Designing a nanobody against a HigB family toxin

The target is a bacterial HigB family toxin from a type II toxin-antitoxin system. The site is a face of beta strands, flanked by helical residues and a loop.

The target sequence: MHIISRKKLLEAAREHGGIDAPLDSWYRTAKSAQWKNLQEVRQTYSYADGVPVGERVFTVFNISGNSFRLVTEIYYDDQTILIRHVLTHAEYDKGGWKK

The starting nanobody: QVQLQESGGGLVQAGGSLRLSCAASGRTSILKGMGWFRQAPGKEREFVAAVIIKLNVTYNADSVKGRFTISRDNAKNTVSLQMNSLKPEDTAVYYCAAGAKDVDEEENVAYWGQGTQVTVSS

Numbering runs sequentially along each chain, without an antibody scheme. Every structure and every change in binding here is predicted, and none is measured.

The nanobody approaches with its CDR2 and CDR3 loops and some framework, where its Asp62 pairs with the target's Lys8 and its Lys65 hydrogen-bonds to the target's His85. Edited residues always belong to the binder. Each variant is compared with the parent sequence, the best design so far.

Q: In CDR2, Lys54 forms a salt bridge with the target's Asp78, and Leu55 packs against its Tyr75 and Asp78. Should we expect Lys54 to Arg and Leu55 to Phe to boost binding?

A: No, a steep decline is predicted, and no reliable pose emerges. Arginine keeps the charge, so the bulky ring is the likelier problem, though neither edit is tested alone.

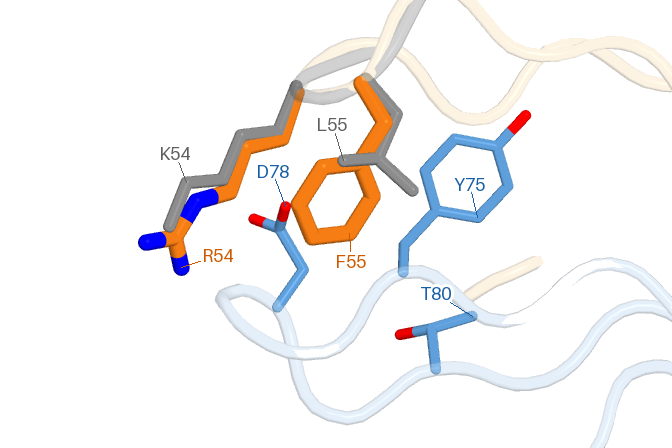
Lys54 to Arg and Leu55 to Phe, overlaid on the parent's pose near Tyr75, Asp78 and Thr80, with old side chains gray, new ones orange and target residues blue. Only one of the repeated predictions is pictured each time, with dashes for its possible hydrogen bonds; only those that persist from model to model count as bonds in the text.

Q: Tyr59 in CDR2 and Asp102 in CDR3 both rest on the target's Ile4, and Asp102 hydrogen-bonds to its His2. Do Tyr59 to Arg and Asp102 to Glu favour binding or disfavour it?

A: They strongly disfavour it in the prediction, leaving the placement uncertain. Arginine may suit the nonpolar Ile4 poorly, and glutamate may overreach His2.

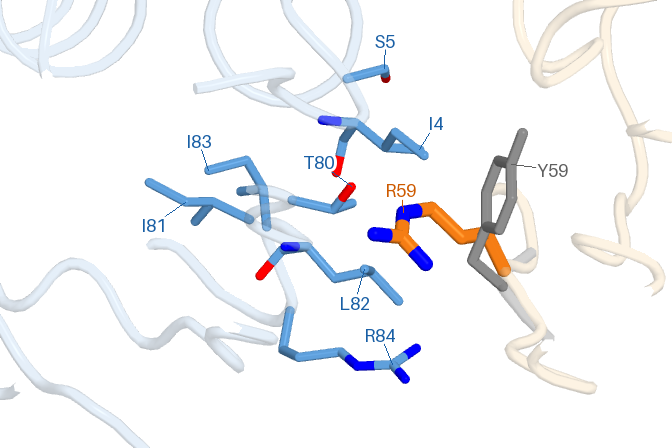
Tyr59 to Arg, overlaid on the parent's pose near the target's Ile4, Leu82 and Arg84.

Q: Ile30 in CDR1 and Ala110 in CDR3 make no lasting contact with the target. Do Ile30 to Ser and Ala110 to Asp leave binding intact?

A: Yes, and predicted binding improves. Neither new residue engages the target, although the binder's Tyr59 now also packs on the target's Leu82. The effect is probably indirect. Both edits enter the parent sequence.

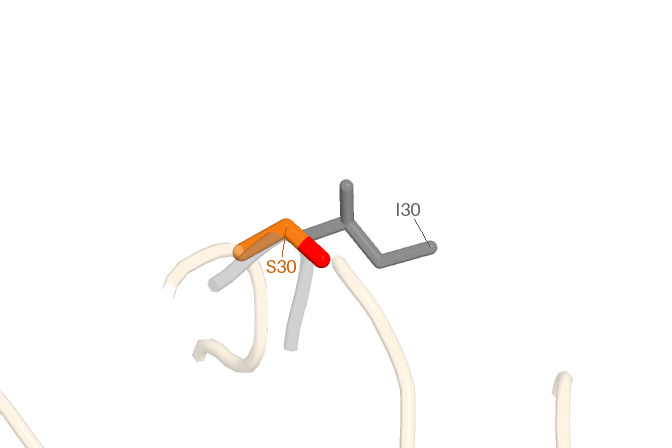
Ile30 to Ser, with no target residue near enough to draw.

Q: Val57 in CDR2 packs on the target's Tyr75, and Asp104 in CDR3 on its Ile4. Do Val57 to Ile and Asp104 to Leu make a weaker binder?

A: Yes, a much weaker one is predicted, with no dependable pose. Extra hydrophobic bulk looks attractive here, but it may crowd Tyr75, or the aspartate may help shape CDR3.

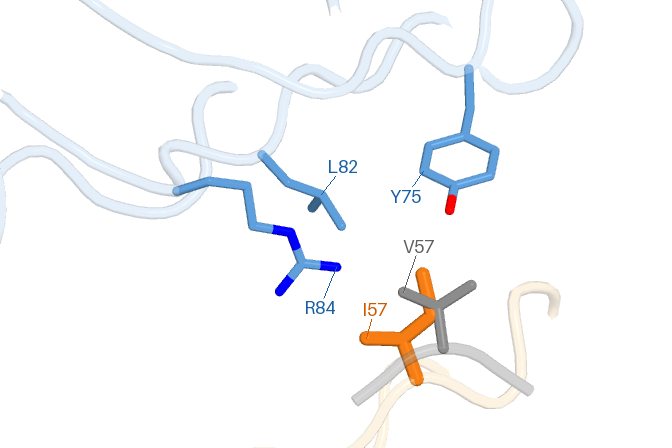
Val57 to Ile beside the target's Tyr75, Leu82 and Arg84.

Q: Tyr59 lies against the target's Ile4 and Leu82, while Asp102 touches Ile4 and bonds to His2. Should we expect Tyr59 to Arg and Asp102 to Gly to boost binding?

A: No, expect a large drop, with no convincing complex. Glycine has no side chain to offer His2 and may loosen the loop, while arginine again brings charge to a nonpolar patch.

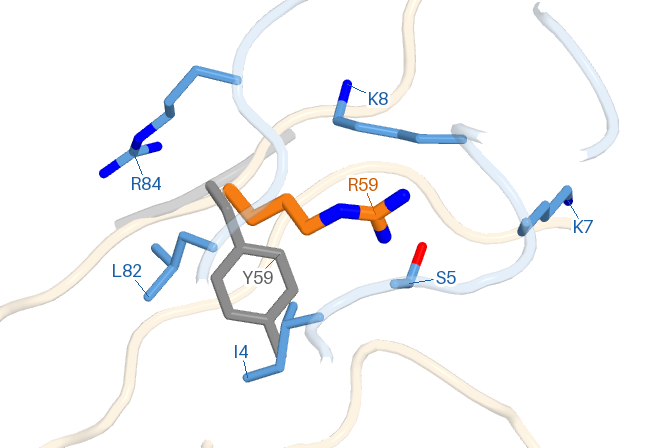
Tyr59 to Arg, overlaid on the parent's pose near the target's Ile4, Lys8, Leu82 and Arg84.

Q: Val57 meets the target's Tyr75, and Asp104 its Ile4. Do Val57 to Tyr and Asp104 to Tyr favour binding or disfavour it?

A: The model heavily disfavours them and cannot place the binder with confidence. Aromatic rings may simply be too large for these positions.

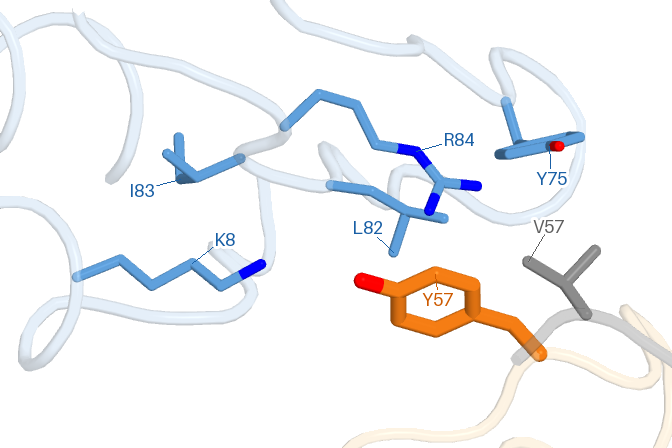
Val57 to Tyr near the target's Tyr75, Leu82 and Arg84.

Q: Leu31 and Lys32 in CDR1 have no steady partner on the target. Do Leu31 to Ile and Lys32 to Ser leave binding intact?

A: No, they impair predicted binding. Both positions stay clear of the target, whose Leu82 now meets the binder's Ile52 and Val57 in place of Tyr59. That shift does not clearly explain the loss.

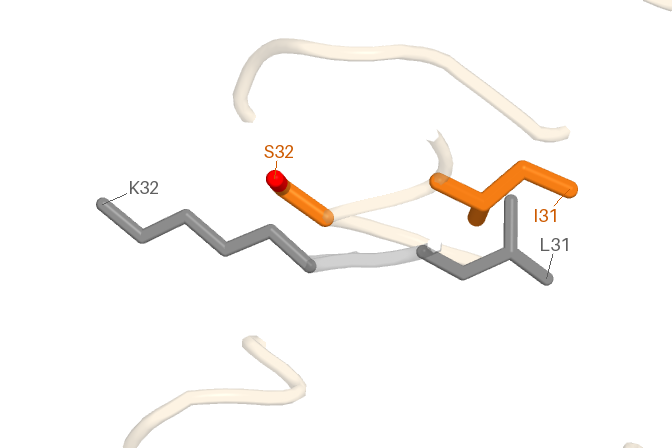
Leu31 to Ile and Lys32 to Ser, with no target residue within drawing range.

Q: Tyr59 covers the target's Ile4 and Leu82, and Asp104 also touches Ile4. Do Tyr59 to Arg and Asp104 to Asn make a weaker binder?

A: Yes, far weaker by prediction, and the pose is unresolved. Arg59 has now fared badly with three different companions, which casts suspicion on it, though losing the charge at 104 may also matter.

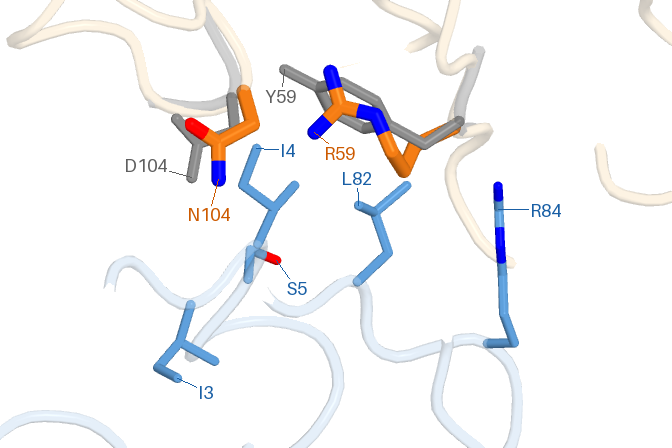
Tyr59 to Arg and Asp104 to Asn, overlaid on the parent's pose near the target's Ile4, Leu82 and Arg84.

Q: Val57 packs on the target's Tyr75, and neighbouring Thr58 makes a backbone hydrogen bond to its Arg84. Should we expect Val57 to Leu and Thr58 to Pro to boost binding?

A: No, a sharp decline is likely, with no trustworthy pose. Proline lacks an amide hydrogen and restricts the backbone, so it could disrupt that bond. Leucine may also fit poorly.

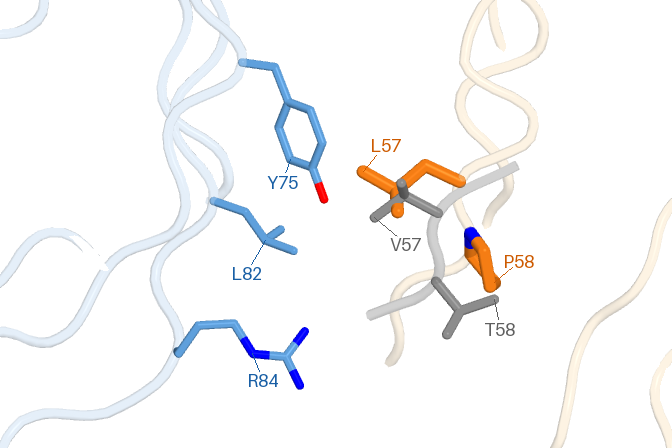
Val57 to Leu and Thr58 to Pro beside the target's Tyr75, Leu82 and Arg84.

Q: Lys54 pairs with the target's Asp78, and Val57 leans on its Tyr75. Do Lys54 to Arg and Val57 to Ile favour binding or disfavour it?

A: They are predicted to disfavour it. Arg54 keeps the salt bridge and adds a hydrogen bond to the target's Thr80, and Ile57 still meets Tyr75. But the binder's Tyr59 leaves Leu82 and its Asp104 leaves Ile4, suggesting that larger side chains shift the whole fit.

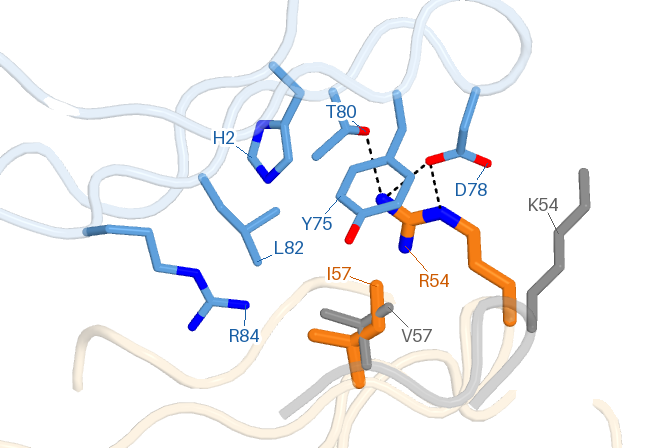
Lys54 to Arg and Val57 to Ile near the target's Tyr75, Asp78, Thr80 and Leu82.

Q: Asp102 bonds to the target's His2 and, like Asp104, touches its Ile4. Do Asp102 to Thr and Asp104 to Tyr leave binding intact?

A: No, predicted binding suffers badly and no clear pose remains. CDR3 may need these short acidic side chains, both to hold its shape and to meet His2.

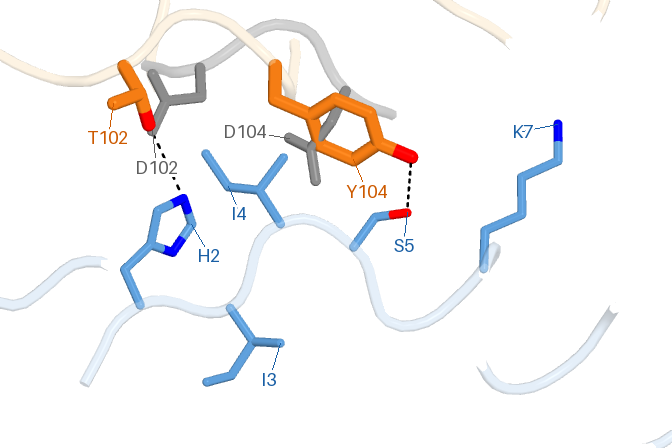
Asp102 to Thr and Asp104 to Tyr near the target's His2, Ile4 and Ser5.

Q: Lys54 bridges to the target's Asp78, and Tyr59 packs on its Ile4 and Leu82. Do Lys54 to Arg and Tyr59 to Leu make a weaker binder?

A: No, predicted binding is about the same, and the parent sequence stays. Arg54 engages Asp78 and Thr80, the binder's Leu55 gains contact with Thr80, and Leu59 retains only Ile4. Both edits seem tolerable, perhaps because they preserve charge at 54 and nonpolar packing at 59.

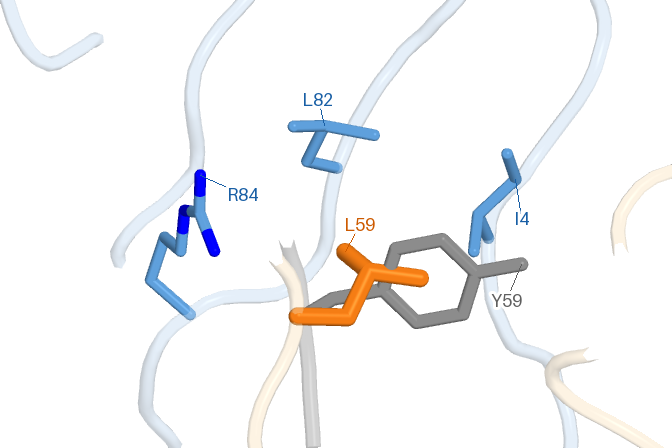
Tyr59 to Leu beside the target's Ile4, Leu82 and Arg84.

Q: Lys32 in CDR1 and Glu105 in CDR3 hold no steady contact with the target. Should we expect Lys32 to Arg and Glu105 to Leu to boost binding?

A: Yes, a large boost is predicted. Arg32 forms a salt bridge with the target's Asp78 and a hydrogen bond to its Thr80, and the binder's Val57 gains packing on Leu82. Arginine's broad guanidinium group can serve both polar partners, which plausibly explains the gain, though Leu105, still out of contact, may help indirectly. Both edits join the parent sequence.

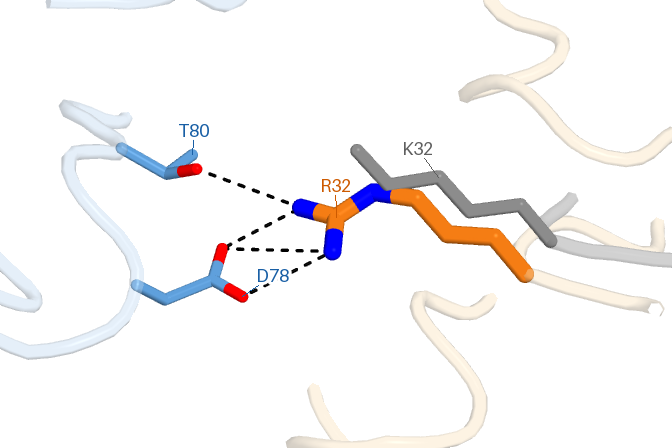
Lys32 to Arg with the target's Asp78 and Thr80.

Q: Arg32 holds the target's Asp78 and Thr80, while Ile52 in CDR2 only grazes its Ile4, Thr80 and Leu82. Do Arg32 to Asn and Ile52 to Tyr favour binding or disfavour it?

A: They markedly disfavour it in the model, which finds no credible pose. Asparagine is too short and neutral to imitate arginine, and tyrosine may overfill the gap at 52.

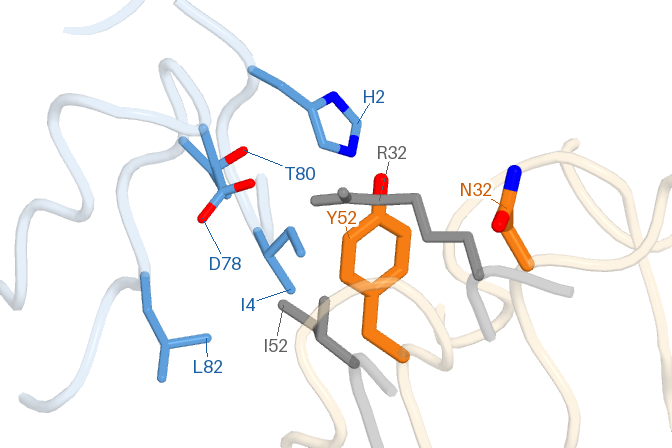
Arg32 to Asn and Ile52 to Tyr near the target's Ile4, Asp78, Thr80 and Leu82.

Q: Lys54 pairs with the target's Asp78, and Leu55 sits against Asp78 and Tyr75. Do Lys54 to Tyr and Leu55 to Val leave binding intact?

A: No, the predicted damage is severe and the placement doubtful. Tyrosine cannot form the salt bridge, and valine may fall short of Tyr75.

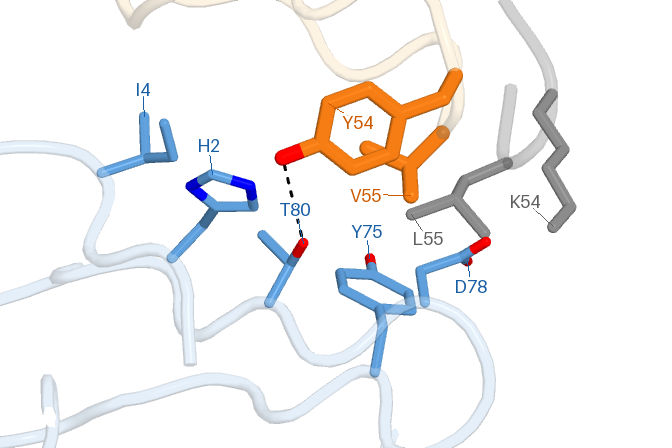
Lys54 to Tyr and Leu55 to Val near the target's Tyr75, Asp78 and Thr80.

Q: Leu31 has no steady partner, while Arg32 engages the target's Asp78 and Thr80. Do Leu31 to Ile and Arg32 to Ser make a weaker binder?

A: Yes, much weaker, as computed. Neither new residue holds the target. The binder's Tyr59 trades Leu82 for Lys8, its Asp104 trades Ile4 for a hydrogen bond to Ser5, and its Lys65 releases His85. This rearrangement suggests that Arg32 anchors the pose, although Ile31 may share the blame.

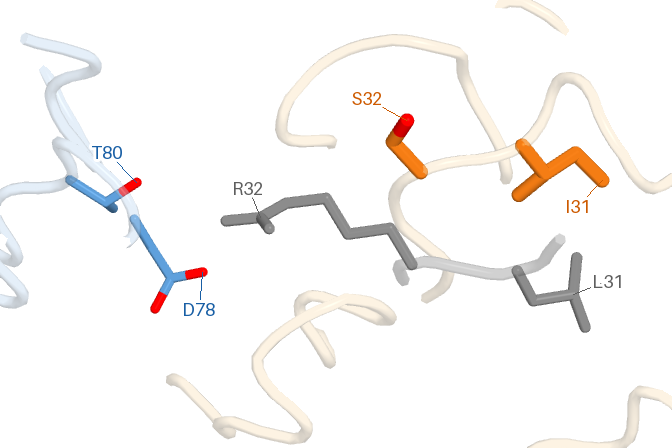
Leu31 to Ile and Arg32 to Ser, with the target's Asp78 and Thr80.

Q: Leu55 packs on the target's Tyr75 and Asp78, and Tyr59 on its Ile4 and Leu82. Should we expect Leu55 to Val and Tyr59 to His to boost binding?

A: No, expect a major decline, without a settled pose. Valine is shorter and histidine more polar, so both nonpolar contacts may suffer.

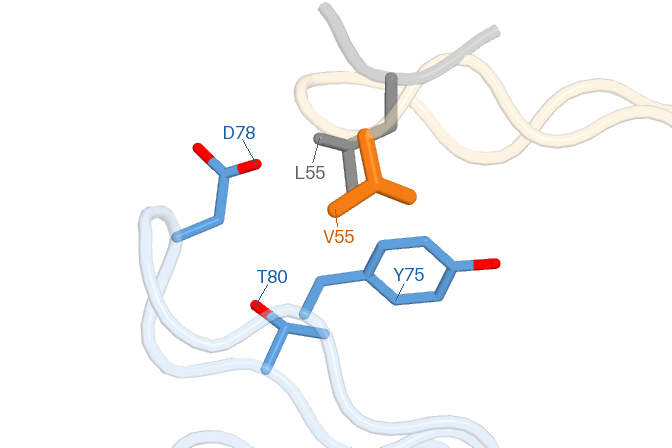
Leu55 to Val near the target's Tyr75, Asp78 and Thr80.

Q: Leu55 touches the target's Tyr75 and Asp78, while Asp102 bonds to its His2 and packs on Ile4. Do Leu55 to Lys and Asp102 to Val favour binding or disfavour it?

A: They greatly disfavour predicted binding. Lys55 keeps only Tyr75 and Val102 only Ile4, with the binder's Asp104 taking over His2. Lys54 loses Asp78, Arg32 loses Thr80, and Val57 loses Leu82. The added positive charge makes no salt bridge and may disturb its neighbours, though Val102 could also shift the fit.

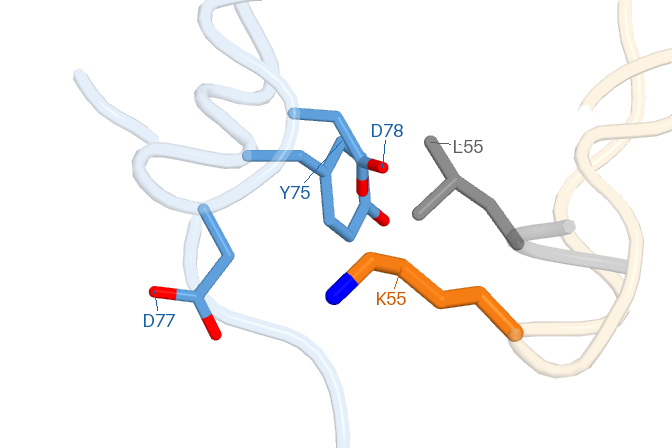
Leu55 to Lys near the target's Tyr75, Asp77 and Asp78.

The best design carries Ile30 to Ser, Lys32 to Arg, Glu105 to Leu and Ala110 to Asp. It is predicted to bind far better than the start, with moderate confidence in its interface.

Its sequence: QVQLQESGGGLVQAGGSLRLSCAASGRTSSLRGMGWFRQAPGKEREFVAAVIIKLNVTYNADSVKGRFTISRDNAKNTVSLQMNSLKPEDTAVYYCAAGAKDVDLEENVDYWGQGTQVTVSS

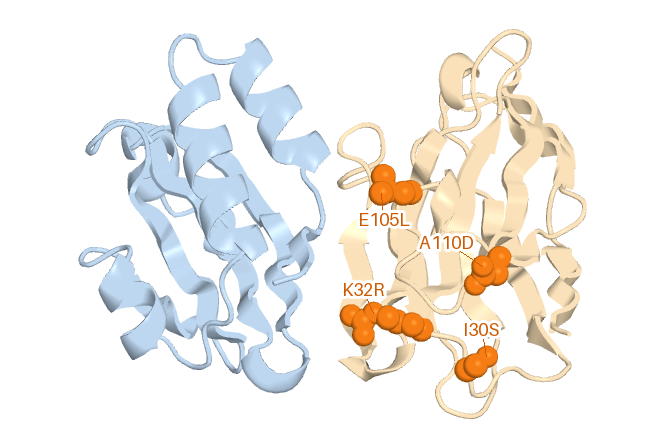
The final complex, with the target pale blue, the binder pale orange and side chains that differ from the start as orange spheres.

What does this target want? The predictions favour positive side chains around its Asp78: arginine at binder position 32, also reaching Thr80, and lysine or possibly arginine at 54. Its Tyr75, Leu82 and Ile4 favour closely fitted nonpolar packing from the binder's Leu55, Val57 and Tyr59, with leucine apparently tolerable at 59. The binder's Asp102 and Asp104 suit the His2 and Ile4 end. The best design also keeps the backbone bond from Thr58 to the target's Arg84, and the framework links from Asp62 to Lys8, despite nearby Glu11, and from Lys65 to His85.

The predictions argue against arginine at 59, proline at 58, extra bulk at 52 or 57, short neutral residues at 32, and replacing Leu55 or either of those CDR3 aspartates. Since edits always come in pairs, each preference remains an inference.